Side-chain swaps in a nanobody against a Spo0A C-terminal domain protein

The starting design was a 122-residue nanobody modelled against a sporulation initiation factor Spo0A C-terminal domain-containing protein from an uncultured Intestinimonas species. All structures and binding outcomes here were computed, and none was measured.

Target sequence: MPMKMSHIEDELRAIGVTPRYRGYAQAALAIELVLEDNTRLCGIMKEVYWEVADLCGCSRYAVERNLRTISHRAWRAAPERLREIAGYPMSASPTASELIAILALYIRRQDAVLSPAAPAAPG

Starting nanobody: QVQLQESGGGLVQAGGSLRLSCAASGTTDDIKVVGWYRQAPGKERELVASIILYDITNYADSVKGRFTISRDNAKNTVYLQMNSLKPEDTAVYYCAVSKNLSVRRGGGPDYWGQGTQVTVSS

Structure prediction before any mutation:
Amino acid sequence: MPMKMSHIEDELRAIGVTPRYRGYAQAALAIELVLEDNTRLCGIMKEVYWEVADLCGCSRYAVERNLRTISHRAWRAAPERLREIAGYPMSASPTASELIAILALYIRRQDAVLSPAAPAAPG
Amino acid sequence: QVQLQESGGGLVQAGGSLRLSCAASGTTDDIKVVGWYRQAPGKERELVASIILYDITNYADSVKGRFTISRDNAKNTVYLQMNSLKPEDTAVYYCAVSKNLSVRRGGGPDYWGQGTQVTVSS
Repeated sequence: MPMKMSHIEDELRAIGVTPRYRGYAQAALAIELVLEDNTRLCGIMKEVYWEVADLCGCSRYAVERNLRTISHRAWRAAPERLREIAGYPMSASPTASELIAILALYIRRQDAVLSPAAPAAPG
Repeated sequence: QVQLQESGGGLVQAGGSLRLSCAASGTTDDIKVVGWYRQAPGKERELVASIILYDITNYADSVKGRFTISRDNAKNTVYLQMNSLKPEDTAVYYCAVSKNLSVRRGGGPDYWGQGTQVTVSS
């Protein structure tokens, strides 16, 4: 079965984040969880990082550390892309939680544009 | 929109091996989680093994080291290799899939196969 995250992987690649990084799969899983339910952003450590840690069989502290590294890498590789998709000014690397939120909300906006609403039923 | 067909069950002596297959058809591109579940008579259905994106796998403690989940994307199929089988492994085995990573938060898998009987004699 092809288990794909094509939108997520494309956006990670666009900011210089590739499968060679330890936290790549963890970043992709974190973004997917937020796409499934954006209320997870209200408590990202518990609502996202613990579940990613559980899925991967590692500690939540390792997840947070790996995602922090991913955030710094993305900022070094593609600061202009990060500012563009965030839609607000940035002068320093985002936190791990900011990175996840920026990517998830951007992908959600892109999905809404690509999935036109069904025609309204006649009244 | 997803159909799952299990195969490979049967009768086997303790210590033996079986390989279960789960062939998927329909809208399979957005499947996020595949799990093998089992249900013995009079017991609740339990997760045995799962595989998610990036081939991350998890196993029930009772089968860890003996069972291996794997997949073949070209054949749209997931396997459960069961080694060192014990009479306690006797159950109906089900393949199930979810289109959400958070299977439990979503109330369980979205689609189920019909099951295949595995019977391990002592």

Numbering runs sequentially along each chain, with no antibody scheme. The nanobody's CDR2 lay against target Ala25, Ala28, Leu29 and Leu55, while CDR3 reached from Leu29 and Leu33 toward the charged Glu36, Arg40 and Glu51. CDR1 and the framework touched the target's N-terminus. Each candidate made two swaps in the nanobody and was compared with the incumbent, the best design up to then.

The first candidate put phenylalanine in place of Leu101 and aspartate in place of Ser102, and the model said the interface weakened sharply. The ring kept leucine's packing, but both positions lost backbone hydrogen bonds to target Glu36. Aspartate also gave up serine's bonds to target Arg40 and Glu51 and set a negative charge beside Glu51, plausibly repelling it. Neither swap was kept.

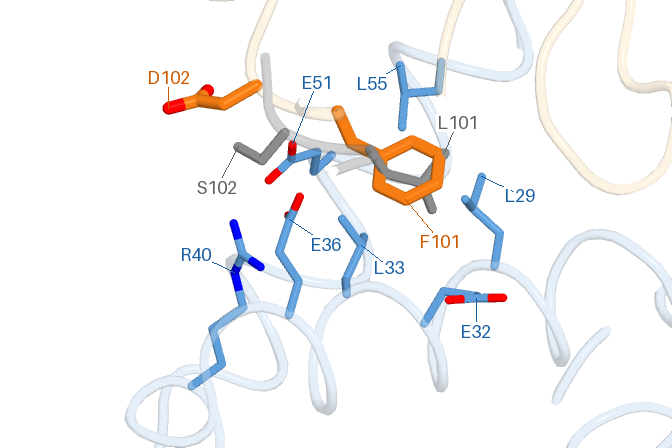
Phenylalanine for Leu101 and aspartate for Ser102 near target Leu29, Glu36 and Glu51, with old side chains gray, new ones orange and target residues blue. The close-ups each come from a single predicted structure, whose polar contacts are dashed; the description keeps to bonds found in a majority of the models.

With valine in place of Ile56 in CDR2 and arginine in place of Gly106 in CDR3, predicted affinity rose. Valine touched target Cys56 as isoleucine had, and position 106 had no steady contact before or after. Binder Lys32 gained a salt bridge to target Glu36, but the swapped residues' own contacts did not explain the gain. This became the incumbent.

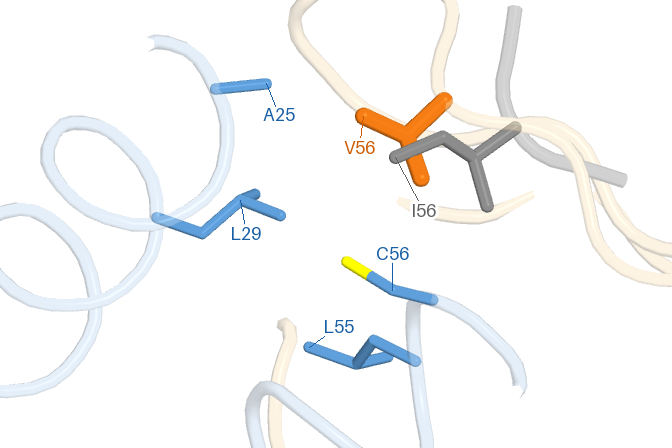
Valine for Ile56, with target Leu29, Leu55 and Cys56.

Next came proline in place of Ile51 and phenylalanine in place of Ile52, and the modelled hold became much looser. Position 51 had only grazed target Met3, but proline restricts the backbone and may have distorted CDR2. Phenylalanine kept isoleucine's contact with target Leu55 and lost Leu29, perhaps fitting poorly between them. The incumbent stayed.

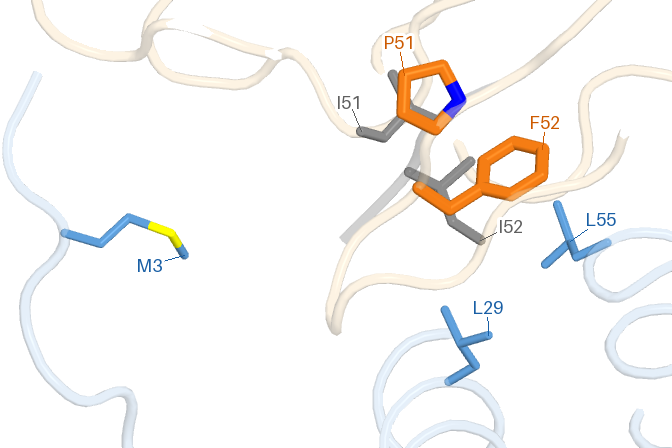
Proline for Ile51 and phenylalanine for Ile52, with target Met3, Leu29 and Leu55.

The form with alanine in place of both Ile52 and Ser102 was predicted to grip more tightly. Ala52 only brushed target Leu55, and Ala102 rested against target Glu51 where serine had hydrogen-bonded. Meanwhile binder Val33 reached target Leu55 and binder Asn58 reached target Gly57, so smaller side chains may have let the loops settle closer. Both alanines were carried forward.

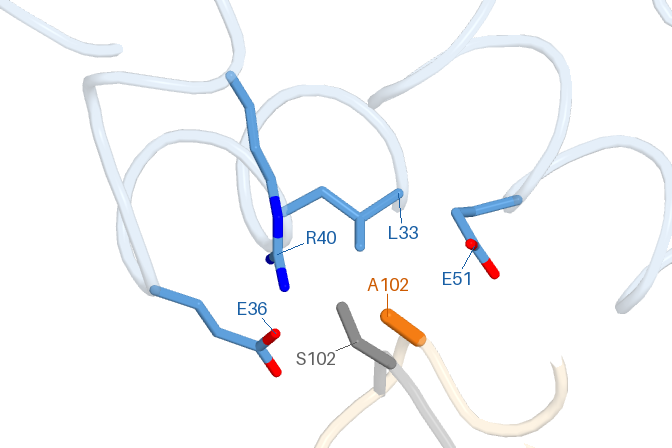
Alanine for Ser102, with target Glu36, Arg40 and Glu51.

For the variant with glycine in place of Thr28 and glutamate in place of Tyr54, predicted binding was about unchanged. Position 28 stayed at the fringe, by target Pro2. Glutamate lost tyrosine's hydrogen bond to target Glu32 and sat near the like-charged Glu9, but packed against Met5, Ala25 and Ala28, which may have compensated. The incumbent stood.

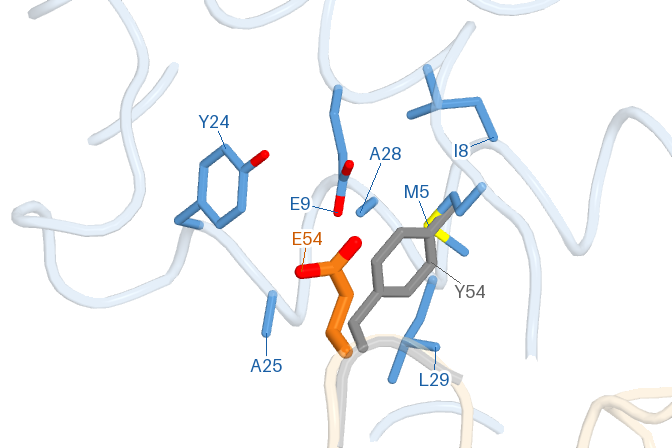
Glutamate for Tyr54, with target Met5, Glu9, Ala25 and Ala28.

The model said methionine in place of Leu53 and aspartate in place of Asn58 left the interface about as strong. Methionine leaned on target Glu32 as leucine had. Aspartate kept the contacts with target Cys56 and Gly57 but, lacking an amide donor, lost the hydrogen bond to the Asp54 backbone. That bond seemed dispensable, and neither swap was adopted.

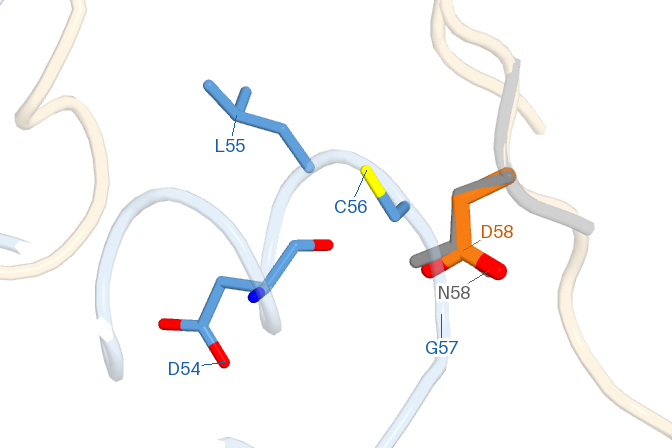
Aspartate for Asn58, with target Asp54, Cys56 and Gly57.

With phenylalanine in place of Leu53 and serine in place of Arg104, computed affinity fell. The ring still lay against target Glu32. Arginine had packed on target Asp54 and formed a salt bridge with it, whereas serine offered only a hydrogen bond. Losing that charge pair was a plausible cause, though the ring could have contributed. Both were dropped.

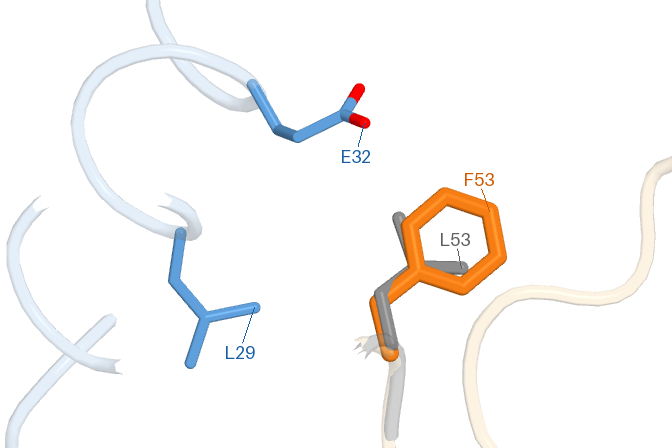
Phenylalanine for Leu53, with target Leu29 and Glu32.

Then came glutamate in place of Ile31 and arginine in place of Asn58, and the predicted hold was neither tighter nor looser. Position 31, in CDR1, let go of target Met1. Arginine kept the bond to target Asp54's backbone and added a salt bridge to its side chain, while binder Arg105 lost contacts with target Lys46 and Glu51. Gains and losses may have cancelled, and the incumbent remained.

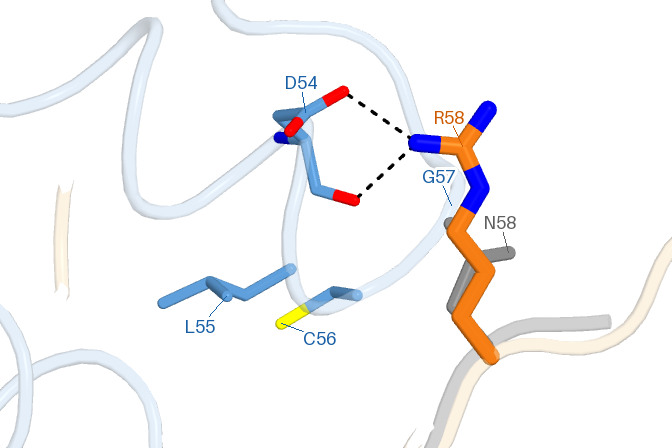
Arginine for Asn58, with target Asp54, Cys56 and Gly57.

The form with threonine in place of Ser50 and tyrosine in place of Leu101 gripped less tightly in the model. Position 50 only skimmed target Leu55 either way. Tyrosine kept most of leucine's contacts but stopped packing on target Glu36, and binder Lys32 lost its salt bridge there. The larger ring may have crowded its neighbours, and the pair was discarded.

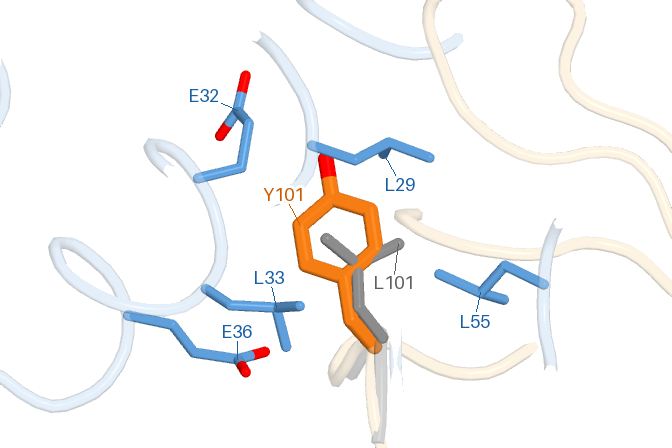
Tyrosine for Leu101, with target Leu29, Leu33, Glu36 and Leu55.

For the variant with serine in place of both Asn100 and Ala102, modelled binding stayed about level. Ser100 hydrogen-bonded to target Glu36, which asparagine had hardly reached, and Ser102 bonded to target Arg40 and Glu51. However, binder Arg105 lost its contact with the target's Lys46 backbone and sat near the like-charged Arg40, possibly offsetting the new bonds. The incumbent held.

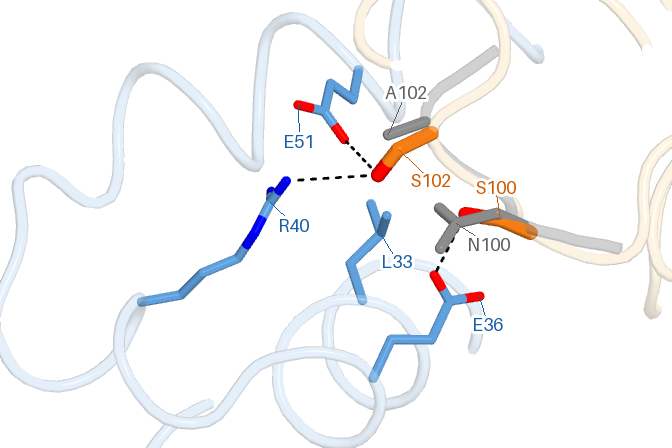
Serine for Asn100 and Ala102, with target Glu36, Arg40 and Glu51.

The model said serine in place of Asn100, paired with asparagine in place of Arg105, strengthened the interface. Ser100 again bonded to target Glu36. Asparagine traded arginine's salt bridge with target Glu51 for hydrogen bonds to Glu47 and Glu51, and the backbone of binder residues 103 to 105 now bonded to Glu51 too. The shorter side chain may have let CDR3 close around that carboxylate, though it was never tested alone. This became the incumbent.

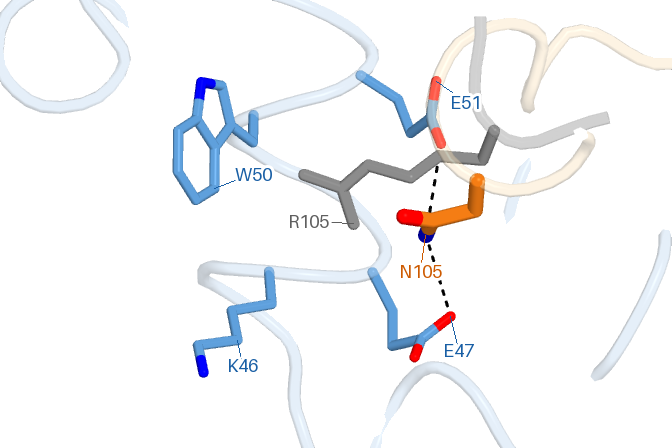
Asparagine for Arg105, with target Glu47, Trp50 and Glu51.

With methionine in place of Leu53 and lysine in place of Leu101, predicted affinity fell steeply. Lysine formed a salt bridge with target Glu36 but lost leucine's backbone bond to it and the packing on Leu29 and Leu55. Methionine kept its contact with target Glu32 and had appeared harmless earlier, so a charge on this greasy patch was the likelier culprit. Neither was retained.

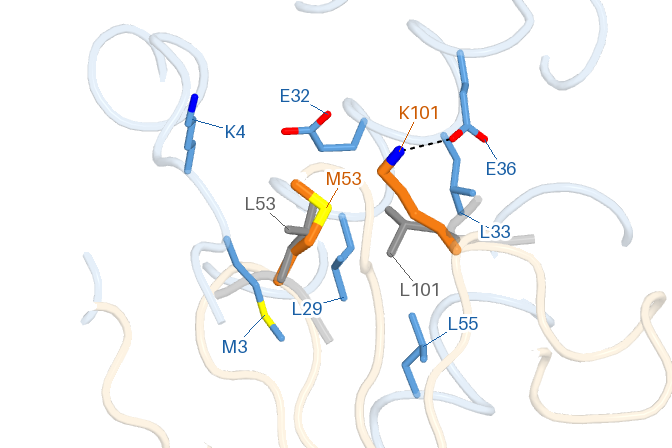
Methionine for Leu53 and lysine for Leu101, with target Leu29, Glu32, Glu36 and Leu55.

Another candidate had tyrosine in place of Asn58 and glutamine in place of Ser100, and the computed hold was looser. Tyrosine touched target Gly57 but lost Cys56 and the Asp54 backbone bond, while glutamine lost serine's bond to target Glu36. Aspartate at 58 had shed the same backbone bond without evident cost, so bulk at either position seemed a better explanation. The incumbent stayed.

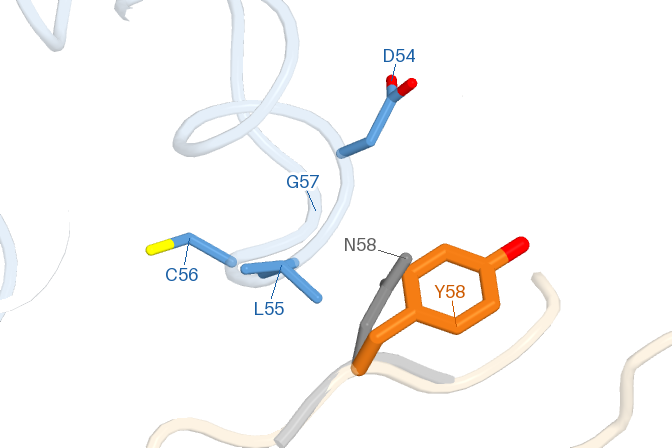
Tyrosine for Asn58, with target Asp54, Cys56 and Gly57.

The form with aspartate in place of Leu53 and arginine in place of Asp55 was predicted to grip about as tightly. Aspartate touched target Met5 and sat near the like-charged Glu32, on which leucine had packed. Binder Lys32 formed a salt bridge with Glu32, perhaps easing the repulsion. Position 55 made no lasting contact either way, and neither swap went forward.

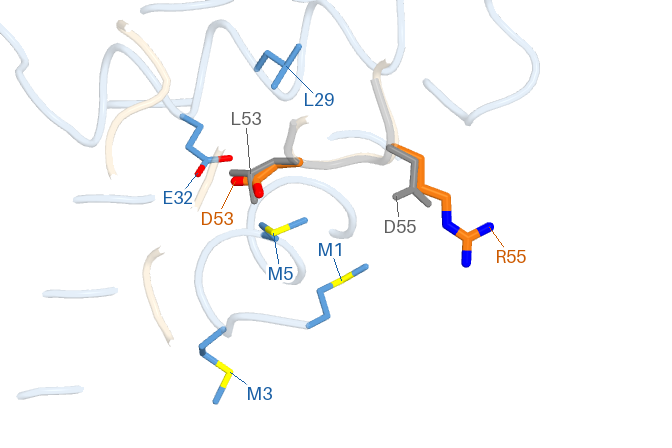
Aspartate for Leu53 and arginine for Asp55, with target Met5 and Glu32.

For the variant with phenylalanine in place of Tyr54 and isoleucine in place of Val103, expected binding barely moved. Without the hydroxyl, the ring lost its bond to target Glu32 but picked up nonpolar Met5 and Ile8. Position 103 bonded to target Glu51 through its backbone, which isoleucine could do equally well. The incumbent remained.

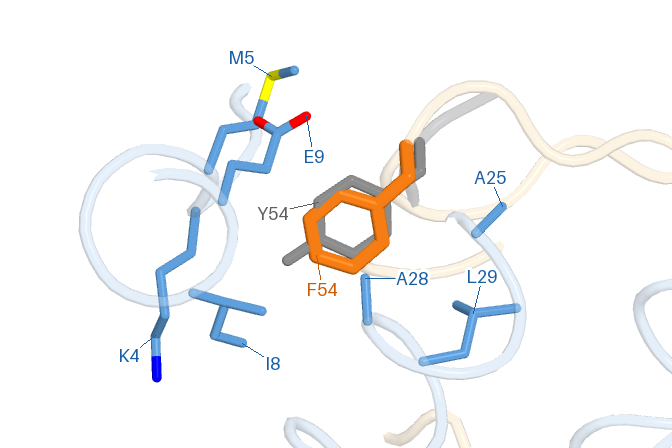
Phenylalanine for Tyr54, with target Met5, Ile8, Ala28 and Leu29.

The model said arginine in place of both Leu53 and Leu101 greatly weakened the interface. Both arginines formed salt bridges with target Glu32, and Arg101 added one with Glu36. Yet position 101 lost target Leu33 and its backbone bond to Glu36, and binder Ser100 and Ala102 lost their contacts too. The charge pairs apparently could not make up for an unseated CDR3, and both swaps were dropped.

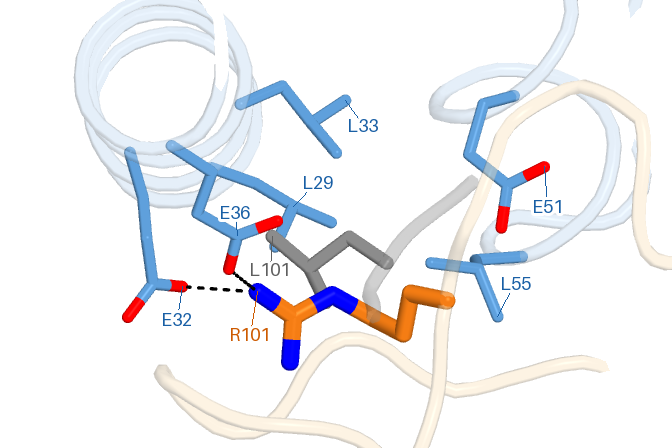
Arginine for Leu101, with target Glu32, Leu33, Glu36 and Leu55.

The best design overall was the eleventh candidate, carrying Ala52, Val56, Ser100, Ala102, Asn105 and Arg106. Its interface was modelled with confidence, and it was predicted to bind far better than the start.

Final nanobody: QVQLQESGGGLVQAGGSLRLSCAASGTTDDIKVVGWYRQAPGKERELVASIALYDVTNYADSVKGRFTISRDNAKNTVYLQMNSLKPEDTAVYYCAVSKSLAVRNRGGPDYWGQGTQVTVSS

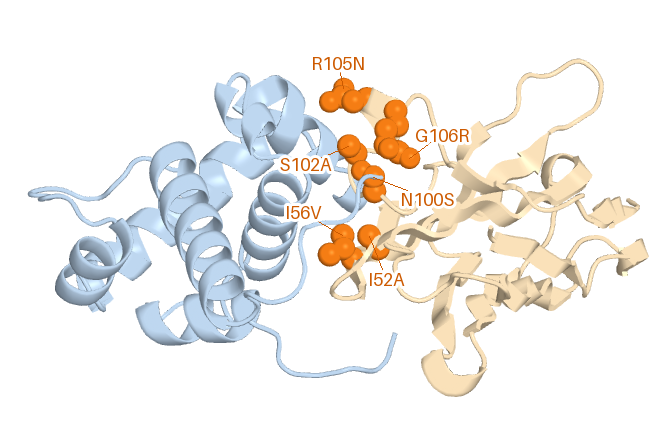
The final complex, with the target pale blue, the binder pale orange and side chains changed from the start as orange spheres.

The predictions favored leucine at binder position 101, packed against target Leu29, Leu33 and Leu55 with its backbone bonded to Glu36. Every candidate with an aromatic or positive residue there fared worse, though each carried a second swap. They also favored small side chains at binder positions 52, 100 and 102, and a CDR3 meeting the target's acids with Ser100 on Glu36, Arg104 on Asp54, and Asn105 and the loop backbone on Glu51.

In CDR2, Val56 suited target Leu29 and Cys56, while positions 53, 54 and 58 accepted several chemistries. The predictions argued against proline at 51 with a ring at 52, aspartate at 102 beside target Glu51, and bulky residues at 58 and 100 together. Above all, they favored keeping the nonpolar packing over trading it for extra salt bridges, however acidic this face of the target looked.